# Fitting an antibody to a spore coat protein

How can one antibody surface accommodate oily rings, charges of both signs and exposed backbone side by side? That is the problem posed by this helix-and-loop site on a Paenibacillus spore coat protein. Nothing here is measured: every structure and every effect on binding is a prediction.

Target: MSDANQNSNEQSDFTKSNEDATQPVHLTQGEINALQKAILFLKFECEETESLLYSGSPLLNSVLEKVRDVSAFGEYAKELHSRPNEHAERFMRTKLERSYAEEIAPRERTEDQKIDILTSCMYPYPVK

Starting antibody Fv: VH: QVQLTESGPGLVAPSQSLSITCTVSGFDFSKSMMHWVRQPPGKGLEWLVVIDKNGYAAYNSALKSRLSISKDNSKSQVFLKMNSLQTDDTAMYYCARLGSKDYWGQGTTLTVSS VL: DIELTQSPATLSVTPGDSVSLSCRASQSINEHLHWYQQKSHESPRLLIKYASELESGIPSRFSGSGSGTDFTLSINSVETEDFGMYFCQQSLQVQATFGGGTKLEIK

Predicted structure:
């Protein structure tokens, strides 16, 4: 009686939890540094508006956070990132405004929506 | 109360090695970055080296070949070693925590003389 | 590597005077510049962080300004306890470069 129902329920729940599972990888400090530099370049040095597909990514922001936690001088980097970066913010705001102007079907966005987009793109820096 | 205390040999002959210990209390040593800075008599501050919480180090590029740093979290101690001492290595040697919570030891004097 | 150049090397003043000390970086360091005071026979003491933020417990006669490559420490109405050495220090890089110092001495 209970065994048949238990088997059915276990099979139906399996797929949802596997998408959130972590996988271990072994990275050198050099590989970690290269990954951080690549993400920060896409956000704050790449002028192409296509980079915004990645700049606002919550998954890439999560990767950046995780690798910083294990990088050499990661606590130092957290202290630097805790300060507003006026140059980076101006760069990002300019890139976002170009992207909005390039839209074929322009959308109206509230100020709160624009701030949310900017905040995600600006990680790891705070928005001023 | 925060306290950083440097302890070293005081007087060393040229070509020998320096070993200095900094003992720390009053903050979480194991999660802190620790610096060494020296000051020759009558001169300015020269940064030497830093060690992060995980033991990674960065060095003054001009002195890198002669410096090493290590630490012992269980004793709250950070260690500076400098090889091939010369008379111009004569200085006050400080350990410090730099940044948002800035703390310095009182320093220990090293004299390099024959 | 980032070099910090302080000027003047020495300032001779009378208590009550107002003074400005200069620090110039060899490349832009944004606002990642800090000012230290060192009195005779003492360890350095942080005065100003991030170019303009006064450290807790430091008298308000001290102030800092600048960004990029040019920075200034100002002391409004120098008091007798202010005589000593002043150093700038950058933290944009983990290699914490100090300037050569400015000696503030009684005239």
């Amino acid at each position: 009686m209970s065994d048949a129902n238990q088997n059915s329920n276990e099979q139906s729940d399996f797929t949802k939890s596997n998408e959130d599972a972590t996988q271990p990888v072994h990275l050198t400090q050099g590989e970690i540094n290269a990954l951080q530099k690549a993400i920060l370049f896409l956000k704050f040095e790449c002028e192409e508006t296509e980079s915004l597909l990645y700049s606002g990514s919550p998954l890439l922001n999560s990767v950046l956070e995780k690798v910083r936690d294990v990088s050499a001088f990661g606590e130092y980097a957290k202290e630097l990132h805790s300060r507003p970066n006026e140059h980076a913010e101006r760069f990002m705001r300019t890139k976002l405004e170009r992207s909005y102007a390039e839209e074929i079907a322009p959308r109206e966005r509230t100020e709160d929506q624009k701030i949310d987009i900017l905040t995600s793109c600006m990680y790891p820096y705070p928005v001023k | 109360q925060v306290q950083l205390t440097e302890s070293g040999p005081g007087l060393v002959a040229p070509s020998q090695s320096l070993s200095i210990t900094c003992t720390v209390s009053g903050f979480d040593f194991s999660k802190s970055m620790m610096h060494w800075v020296r000051q020759p008599p009558g001169k300015g501050l020269e940064w030497l080296v830093v060690i992060d919480k995980n033991g990674y180090a960065a060095y003054n590029s001009a002195l890198k070949s002669r410096l090493s740093i290590s630490k012992d979290n269980s004793k709250s101690q950070v260690f500076l070693k400098m090889n091939s001492l010369q008379t111009d290595d004569t200085a006050m040697y400080y350990c410090a925590r730099l940044g948002s919570k800035d703390y310095w030891g009182q320093g220990t004097t090293l004299t390099v003389s024959s | 590597d980032i070099e910090l150049t302080q000027s003047p090397a020495t300032l001779s003043v009378t208590p009550g005077d107002s003074v400005s000390l200069s620090c110039r970086a060899s490349q832009s360091i944004n606002e990642h510049l800090h000012w230290y005071q060192q009195k005779s026979h003492e360890s350095p003491r942080l005065l100003i962080k991030y170019a303009s933020e006064l450290e807790s417990g430091i008298p308000s006669r001290f102030s800092g300004s600048g960004s990029g490559t040019d920075f200034t420490l100002s002391i409004n109405s120098v008091e007798t306890e202010d005589f000593g050495m002043y150093f700038c220090q950058q933290s944009l890089q983990v290699q914490a470069t100090f300037g050569g110092g400015t000696k503030l001495e009684i005239k």

The prefixes H: and L: mark the antibody's heavy and light chains, each numbered sequentially, and residues without a prefix belong to the target. Each variant is built on and compared with the best design so far, the incumbent.

## 1. H:Y56N

Q: H:Y56, in CDR-H2, rests against Q29 and A72. After H:Y56N, does binding go down?

A: No, it is predicted to stay about level, and the incumbent stays. Asparagine keeps A72 but loses Q29, which suggests that contact contributes little.

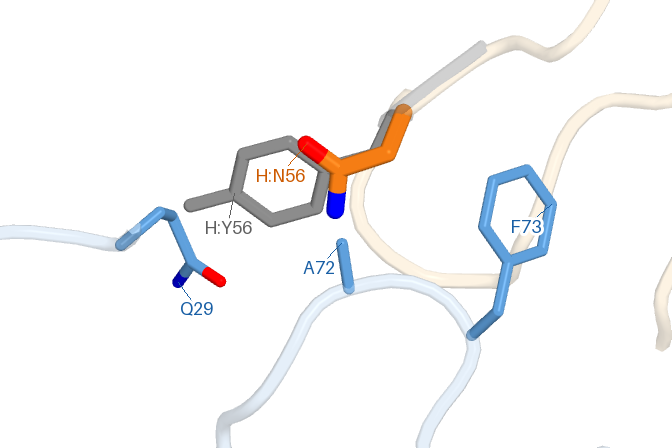
H:Y56N beside Q29, A72 and F73, with the old side chain gray, the new one orange and target residues blue. Throughout, dashed lines are the polar contacts of just the one model drawn; only those that persist from model to model count as bonds in the text.

## 2. H:I51F+H:Y56F

Q: In CDR-H2, H:I51 makes no lasting target contact, while H:Y56 meets Q29 and A72. Is binding impaired by H:I51F+H:Y56F?

A: No, predicted binding is preserved, and the incumbent stands. H:F51 stays off the target, H:F56 adds F73 to the tyrosine's contacts, and H:N54 gains a hydrogen bond to the S71 backbone. The tyrosine hydroxyl seems dispensable, but the additions bring no clear benefit.

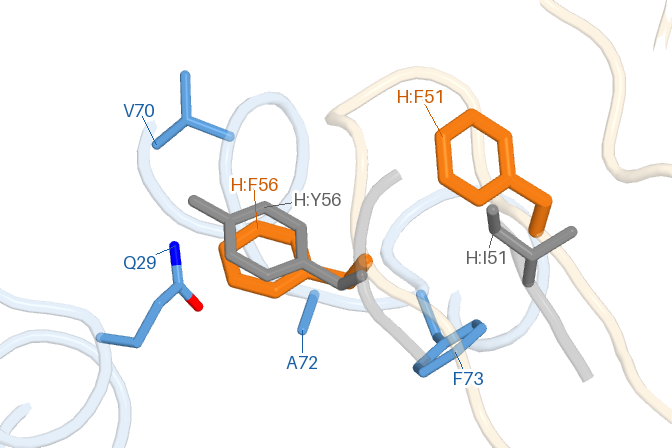
H:I51F+H:Y56F with Q29, V70, A72 and F73.

## 3. H:Y56P+H:A58P

Q: H:Y56 lies on Q29 and A72, and nearby H:A58 on F73. Is H:Y56P+H:A58P affinity-enhancing, affinity-reducing or neutral?

A: Affinity-reducing, by prediction, so it is dropped. H:P58 still meets F73, but H:P56 loses steady contact. Proline restricts the backbone and lacks an amide hydrogen, so either substitution might distort CDR-H2.

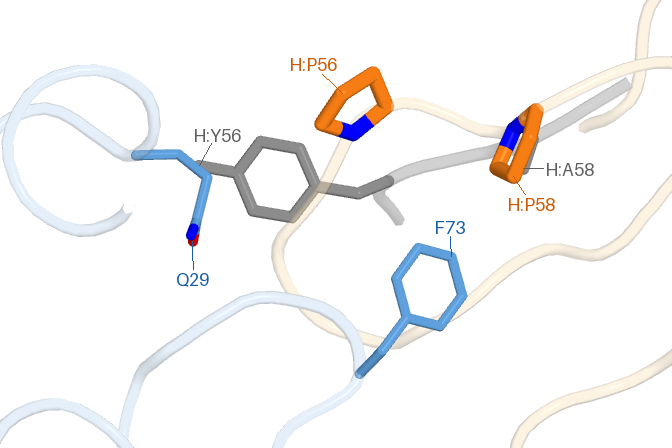
H:Y56P+H:A58P near Q29 and F73, with the old binder laid onto the new pose.

## 4. H:D28S+L:E53T

Q: H:D28, in CDR-H1, has no steady target contact; L:E53, in CDR-L2, forms a salt bridge with R83. Does H:D28S+L:E53T make the antibody less sticky?

A: No, it is modelled as about equally sticky, leaving the incumbent in place. Neither new residue holds on to the target. The lost bridge may be worth little here, as is common when water competes for the charges.

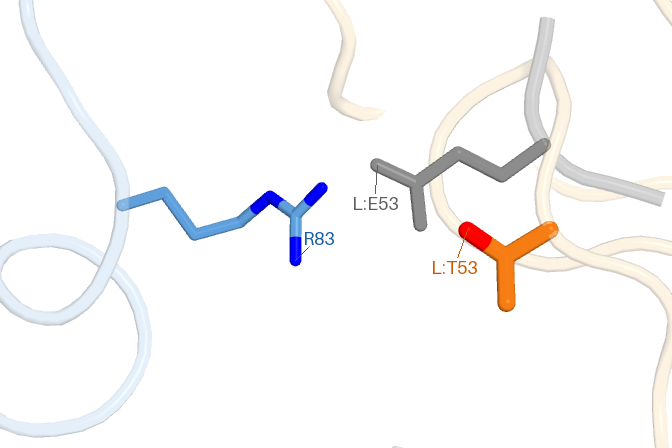
L:E53T beside R83.

## 5. H:K53N+H:G99R

Q: H:K53, in CDR-H2, forms a salt bridge with E75, while H:G99, in CDR-H3, has no stable contact. Does binding survive H:K53N+H:G99R intact?

A: Yes, and it is predicted to improve, making this the incumbent. H:N53 only grazes E75, while H:R99 forms a salt bridge with E79. Pairing with E79 may be the better use of a positive charge, although neither substitution is tested alone.

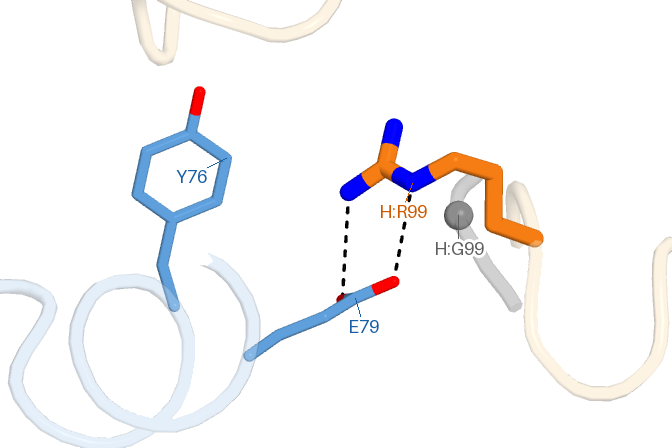
H:G99R with Y76 and E79.

## 6. H:Y56I+H:A58L

Q: H:Y56 now hydrogen-bonds to Q29 besides lying against it and A72; H:A58 touches F73. In which direction does H:Y56I+H:A58L push binding?

A: Computed binding stays put, as does the incumbent. H:I56 keeps only A72, and H:L58 meets F73. Position 56 again looks tolerant, and extra hydrocarbon at 58 offers no evident gain.

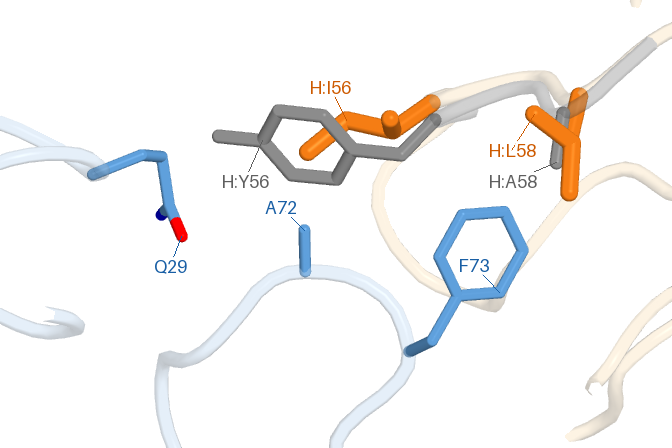
H:Y56I+H:A58L with Q29, A72 and F73.

## 7. H:A58Y+L:V94W

Q: H:A58 touches F73. L:V94, in CDR-L3, sits against F73 and Y76 and hydrogen-bonds to Y76 through its backbone. After H:A58Y+L:V94W, does binding fall?

A: Yes, it is predicted to fall, and the variant is discarded. Both new rings reach F73, and L:W94 also meets Y76, but its backbone bond disappears, as does the H:Y56 bond to Q29. So much bulk may crowd the space around F73.

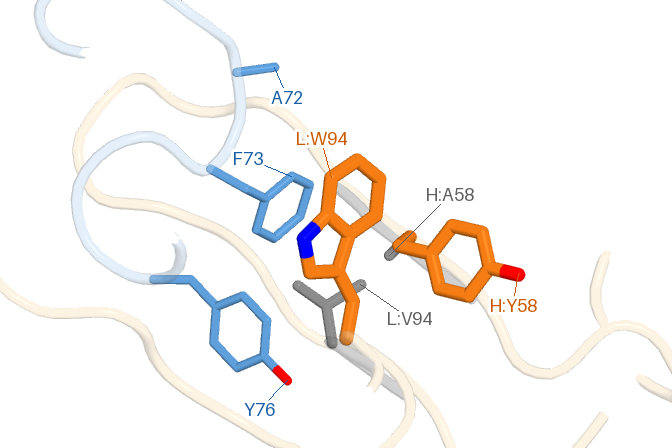
H:A58Y+L:V94W with A72, F73 and Y76.

## 8. H:N54Q+L:L92G

Q: H:N54, in CDR-H2, has no steady contact, and the backbone of L:L92, in CDR-L3, hydrogen-bonds to Y76. Is binding impaired by H:N54Q+L:L92G?

A: Not at all; predicted binding is enhanced, and both substitutions join the incumbent. H:Q54 touches V70 and hydrogen-bonds to the V70 and S71 backbone. L:G92 keeps the Y76 bond, and H:M33 gains contact with E75. Glutamine's longer reach may help, as may the room glycine leaves.

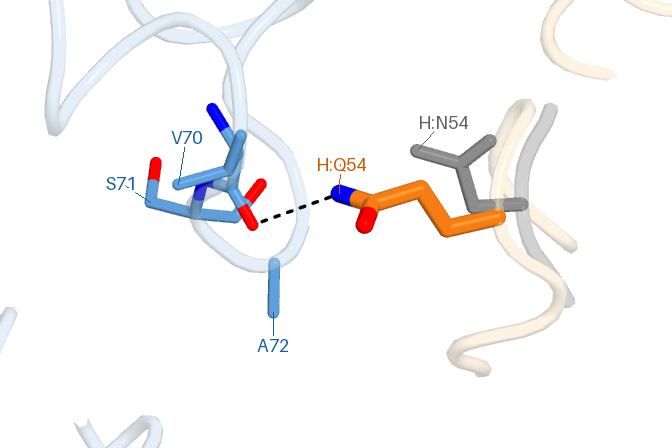
H:N54Q with V70, S71 and A72.

## 9. L:E31L

Q: L:E31, in CDR-L1, forms a salt bridge with R83 in the incumbent. Does L:E31L enhance affinity, reduce it or leave it unchanged?

A: It enhances predicted affinity and becomes the incumbent. Leucine merely brushes R83 and P84, but L:N30 now hydrogen-bonds to the P84 backbone and L:H32 to the L80 backbone. Giving up the bridge may let the loop settle into a better fit.

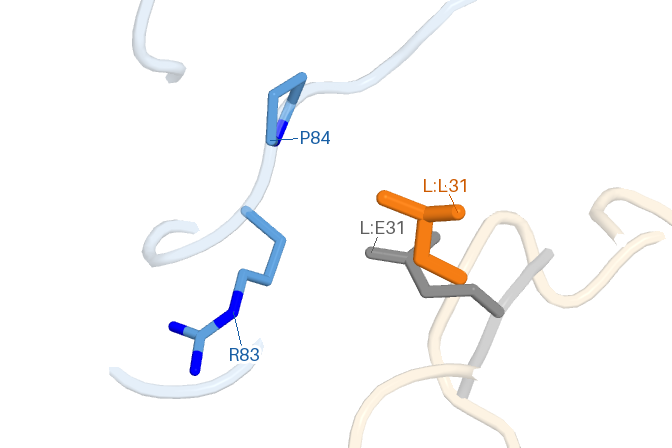
L:E31L beside R83 and P84.

## 10. H:R99G+L:H32L

Q: H:R99 lies against E79 and pairs with its charge. L:H32, in CDR-L1, touches L80 and R83 and bonds to the L80 backbone. Does H:R99G+L:H32L make the antibody less sticky?

A: Yes, far less sticky in the model, so the incumbent remains. Glycine loses E79, and leucine keeps only its packing against L80. Neither can replace the polar interaction removed, and either loss could explain the drop.

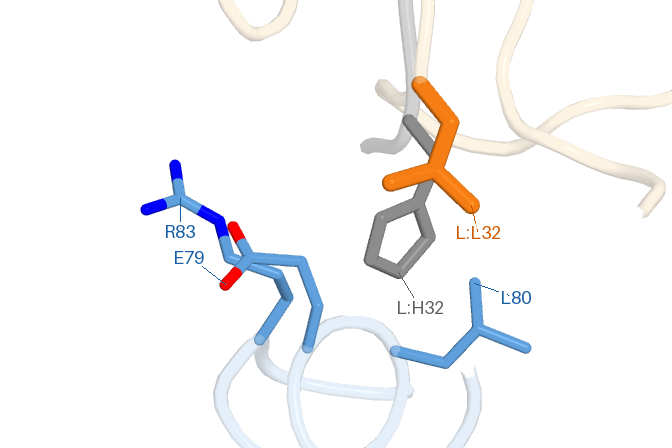
L:H32L with E79, L80 and R83.

## 11. L:L31I+L:Y50D

Q: L:L31 skims R83 and P84. L:Y50, in CDR-L2, hydrogen-bonds to E79 and lies against both E79 and R83. Does binding survive L:L31I+L:Y50D intact?

A: No, it is predicted to weaken sharply, and neither substitution is kept. Both new residues touch R83, L:D50 forms a salt bridge with it, and H:Y56 bonds to Q29. However, position 50 loses E79, L:H32 loses its L80 bond, and H:M33 leaves E75. Aspartate may be poorly suited to sitting near the negative E79.

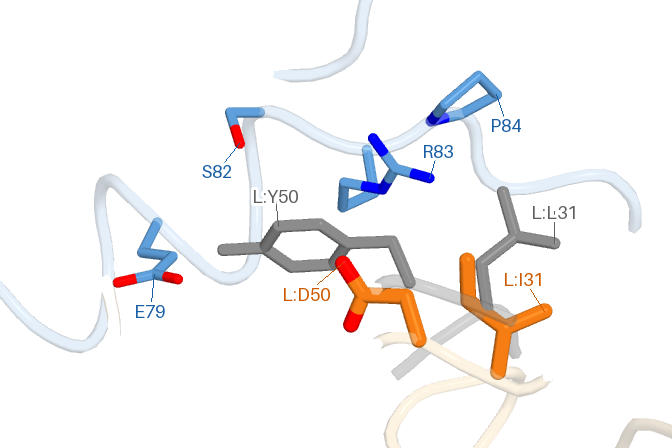
L:L31I+L:Y50D with E79, S82, R83 and P84.

## 12. L:H32W+L:Q93I

Q: L:H32 bonds to the L80 backbone and touches L80 and R83; the backbone of L:Q93, in CDR-L3, bonds to Y76. Which way does L:H32W+L:Q93I push binding?

A: Steeply downward, by prediction, so the incumbent holds. L:I93 keeps the Y76 bond, H:Q54 packs against V70, and tryptophan spans E79, L80 and R83. Yet the CDR-L1 bonds to L80 and P84 vanish. The larger ring may displace that loop, though isoleucine could also contribute.

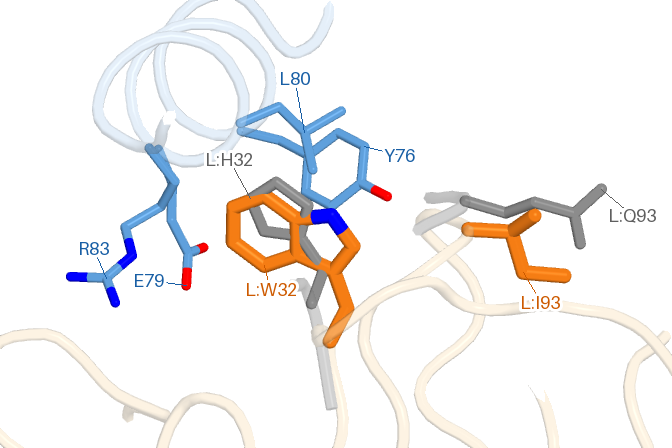
L:H32W+L:Q93I with Y76, E79, L80 and R83.

## 13. L:E53L+L:Q93S

Q: L:E53 pairs with R83, and L:Q93 bonds to Y76 through its backbone. After L:E53L+L:Q93S, does binding go down?

A: Yes, predicted binding drops heavily, and the variant is set aside. The modelled complex is too uncertain for contacts to explain why. Losing the same bridge was tolerated in variant 4, on an earlier design, so that loss cannot simply be blamed.

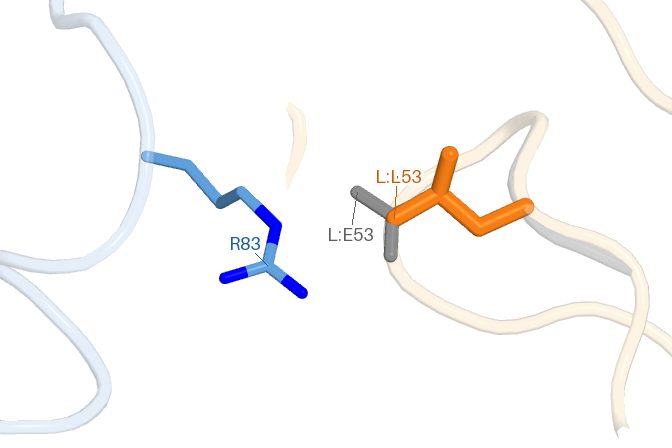
L:E53L near R83, with the variant laid onto the earlier design's pose.

## 14. H:V50A+L:G92L

Q: H:V50, in CDR-H2, sits against F73, and the L:G92 backbone bonds to Y76. Is binding impaired by H:V50A+L:G92L?

A: Yes, severely so in the prediction, and the incumbent stays. Alanine scarcely reaches F73, while leucine grazes Y76 and L80 without the backbone bond. H:Y56 trades F73 for a bond to Q29, H:M33 loses E75, and L:H32 loses its L80 bond. Leucine at 92 did bond to Y76 in earlier designs, so loosened packing around F73 may be part of the cause.

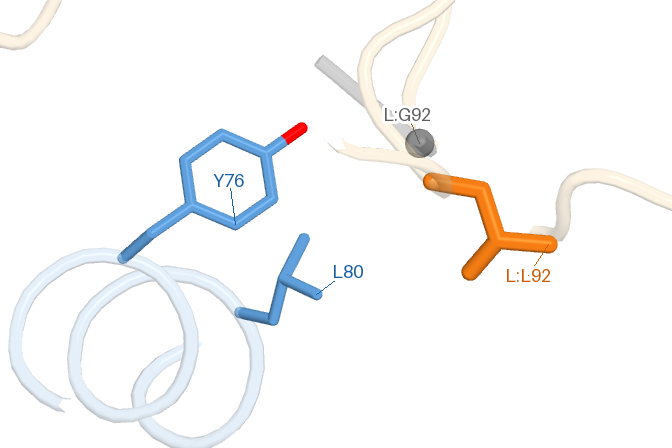
L:G92L with Y76 and L80.

## The resulting design

The best design is variant 9, carrying H:K53N+H:N54Q+H:G99R+L:E31L+L:L92G. It is predicted to bind far better than the start, with a confidently modelled interface.

Final sequence: VH: QVQLTESGPGLVAPSQSLSITCTVSGFDFSKSMMHWVRQPPGKGLEWLVVIDNQGYAAYNSALKSRLSISKDNSKSQVFLKMNSLQTDDTAMYYCARLRSKDYWGQGTTLTVSS VL: DIELTQSPATLSVTPGDSVSLSCRASQSINLHLHWYQQKSHESPRLLIKYASELESGIPSRFSGSGSGTDFTLSINSVETEDFGMYFCQQSGQVQATFGGGTKLEIK

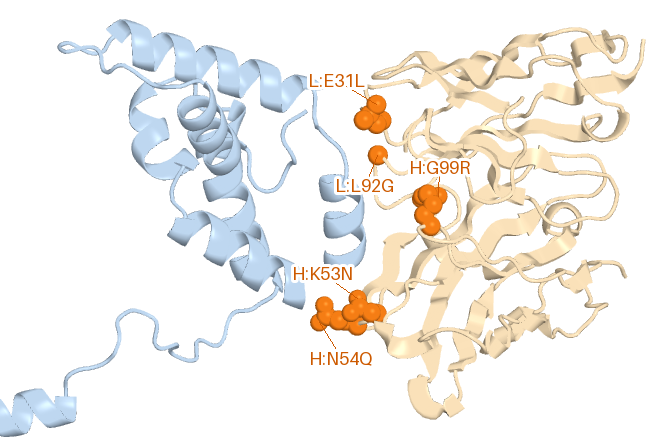
The whole final complex, with the target pale blue, the binder pale orange and side chains that differ from the start as orange spheres.

## What this target wants

The predictions favor moderately sized hydrophobic side chains around F73 and Y76, supplied by H:M33, H:V50, H:A58 and L:V94. The CDR-L3 backbone at 91 to 93 bonds to Y76, with glycine at 92 in the best design.

Around that core, they favor hydrogen bonds to the target's backbone: H:D52 to F73, H:Q54 to V70 and S71, L:N30 to P84 and L:H32 to L80. E79 is served by the positive H:R99 and the hydroxyl of L:Y50. R83 keeps L:E53 as a partner, but leucine is preferred to glutamate at L:31, the only gain traced to a single substitution. H:56 accepts varied side chains.

The modelled losses all come from paired substitutions, so the cautions are tentative. Avoid prolines at H:56 and H:58, large rings at both H:58 and L:94, and shrinking H:V50 while enlarging L:G92. Be wary of replacing H:R99, L:H32, L:Y50 or L:Q93.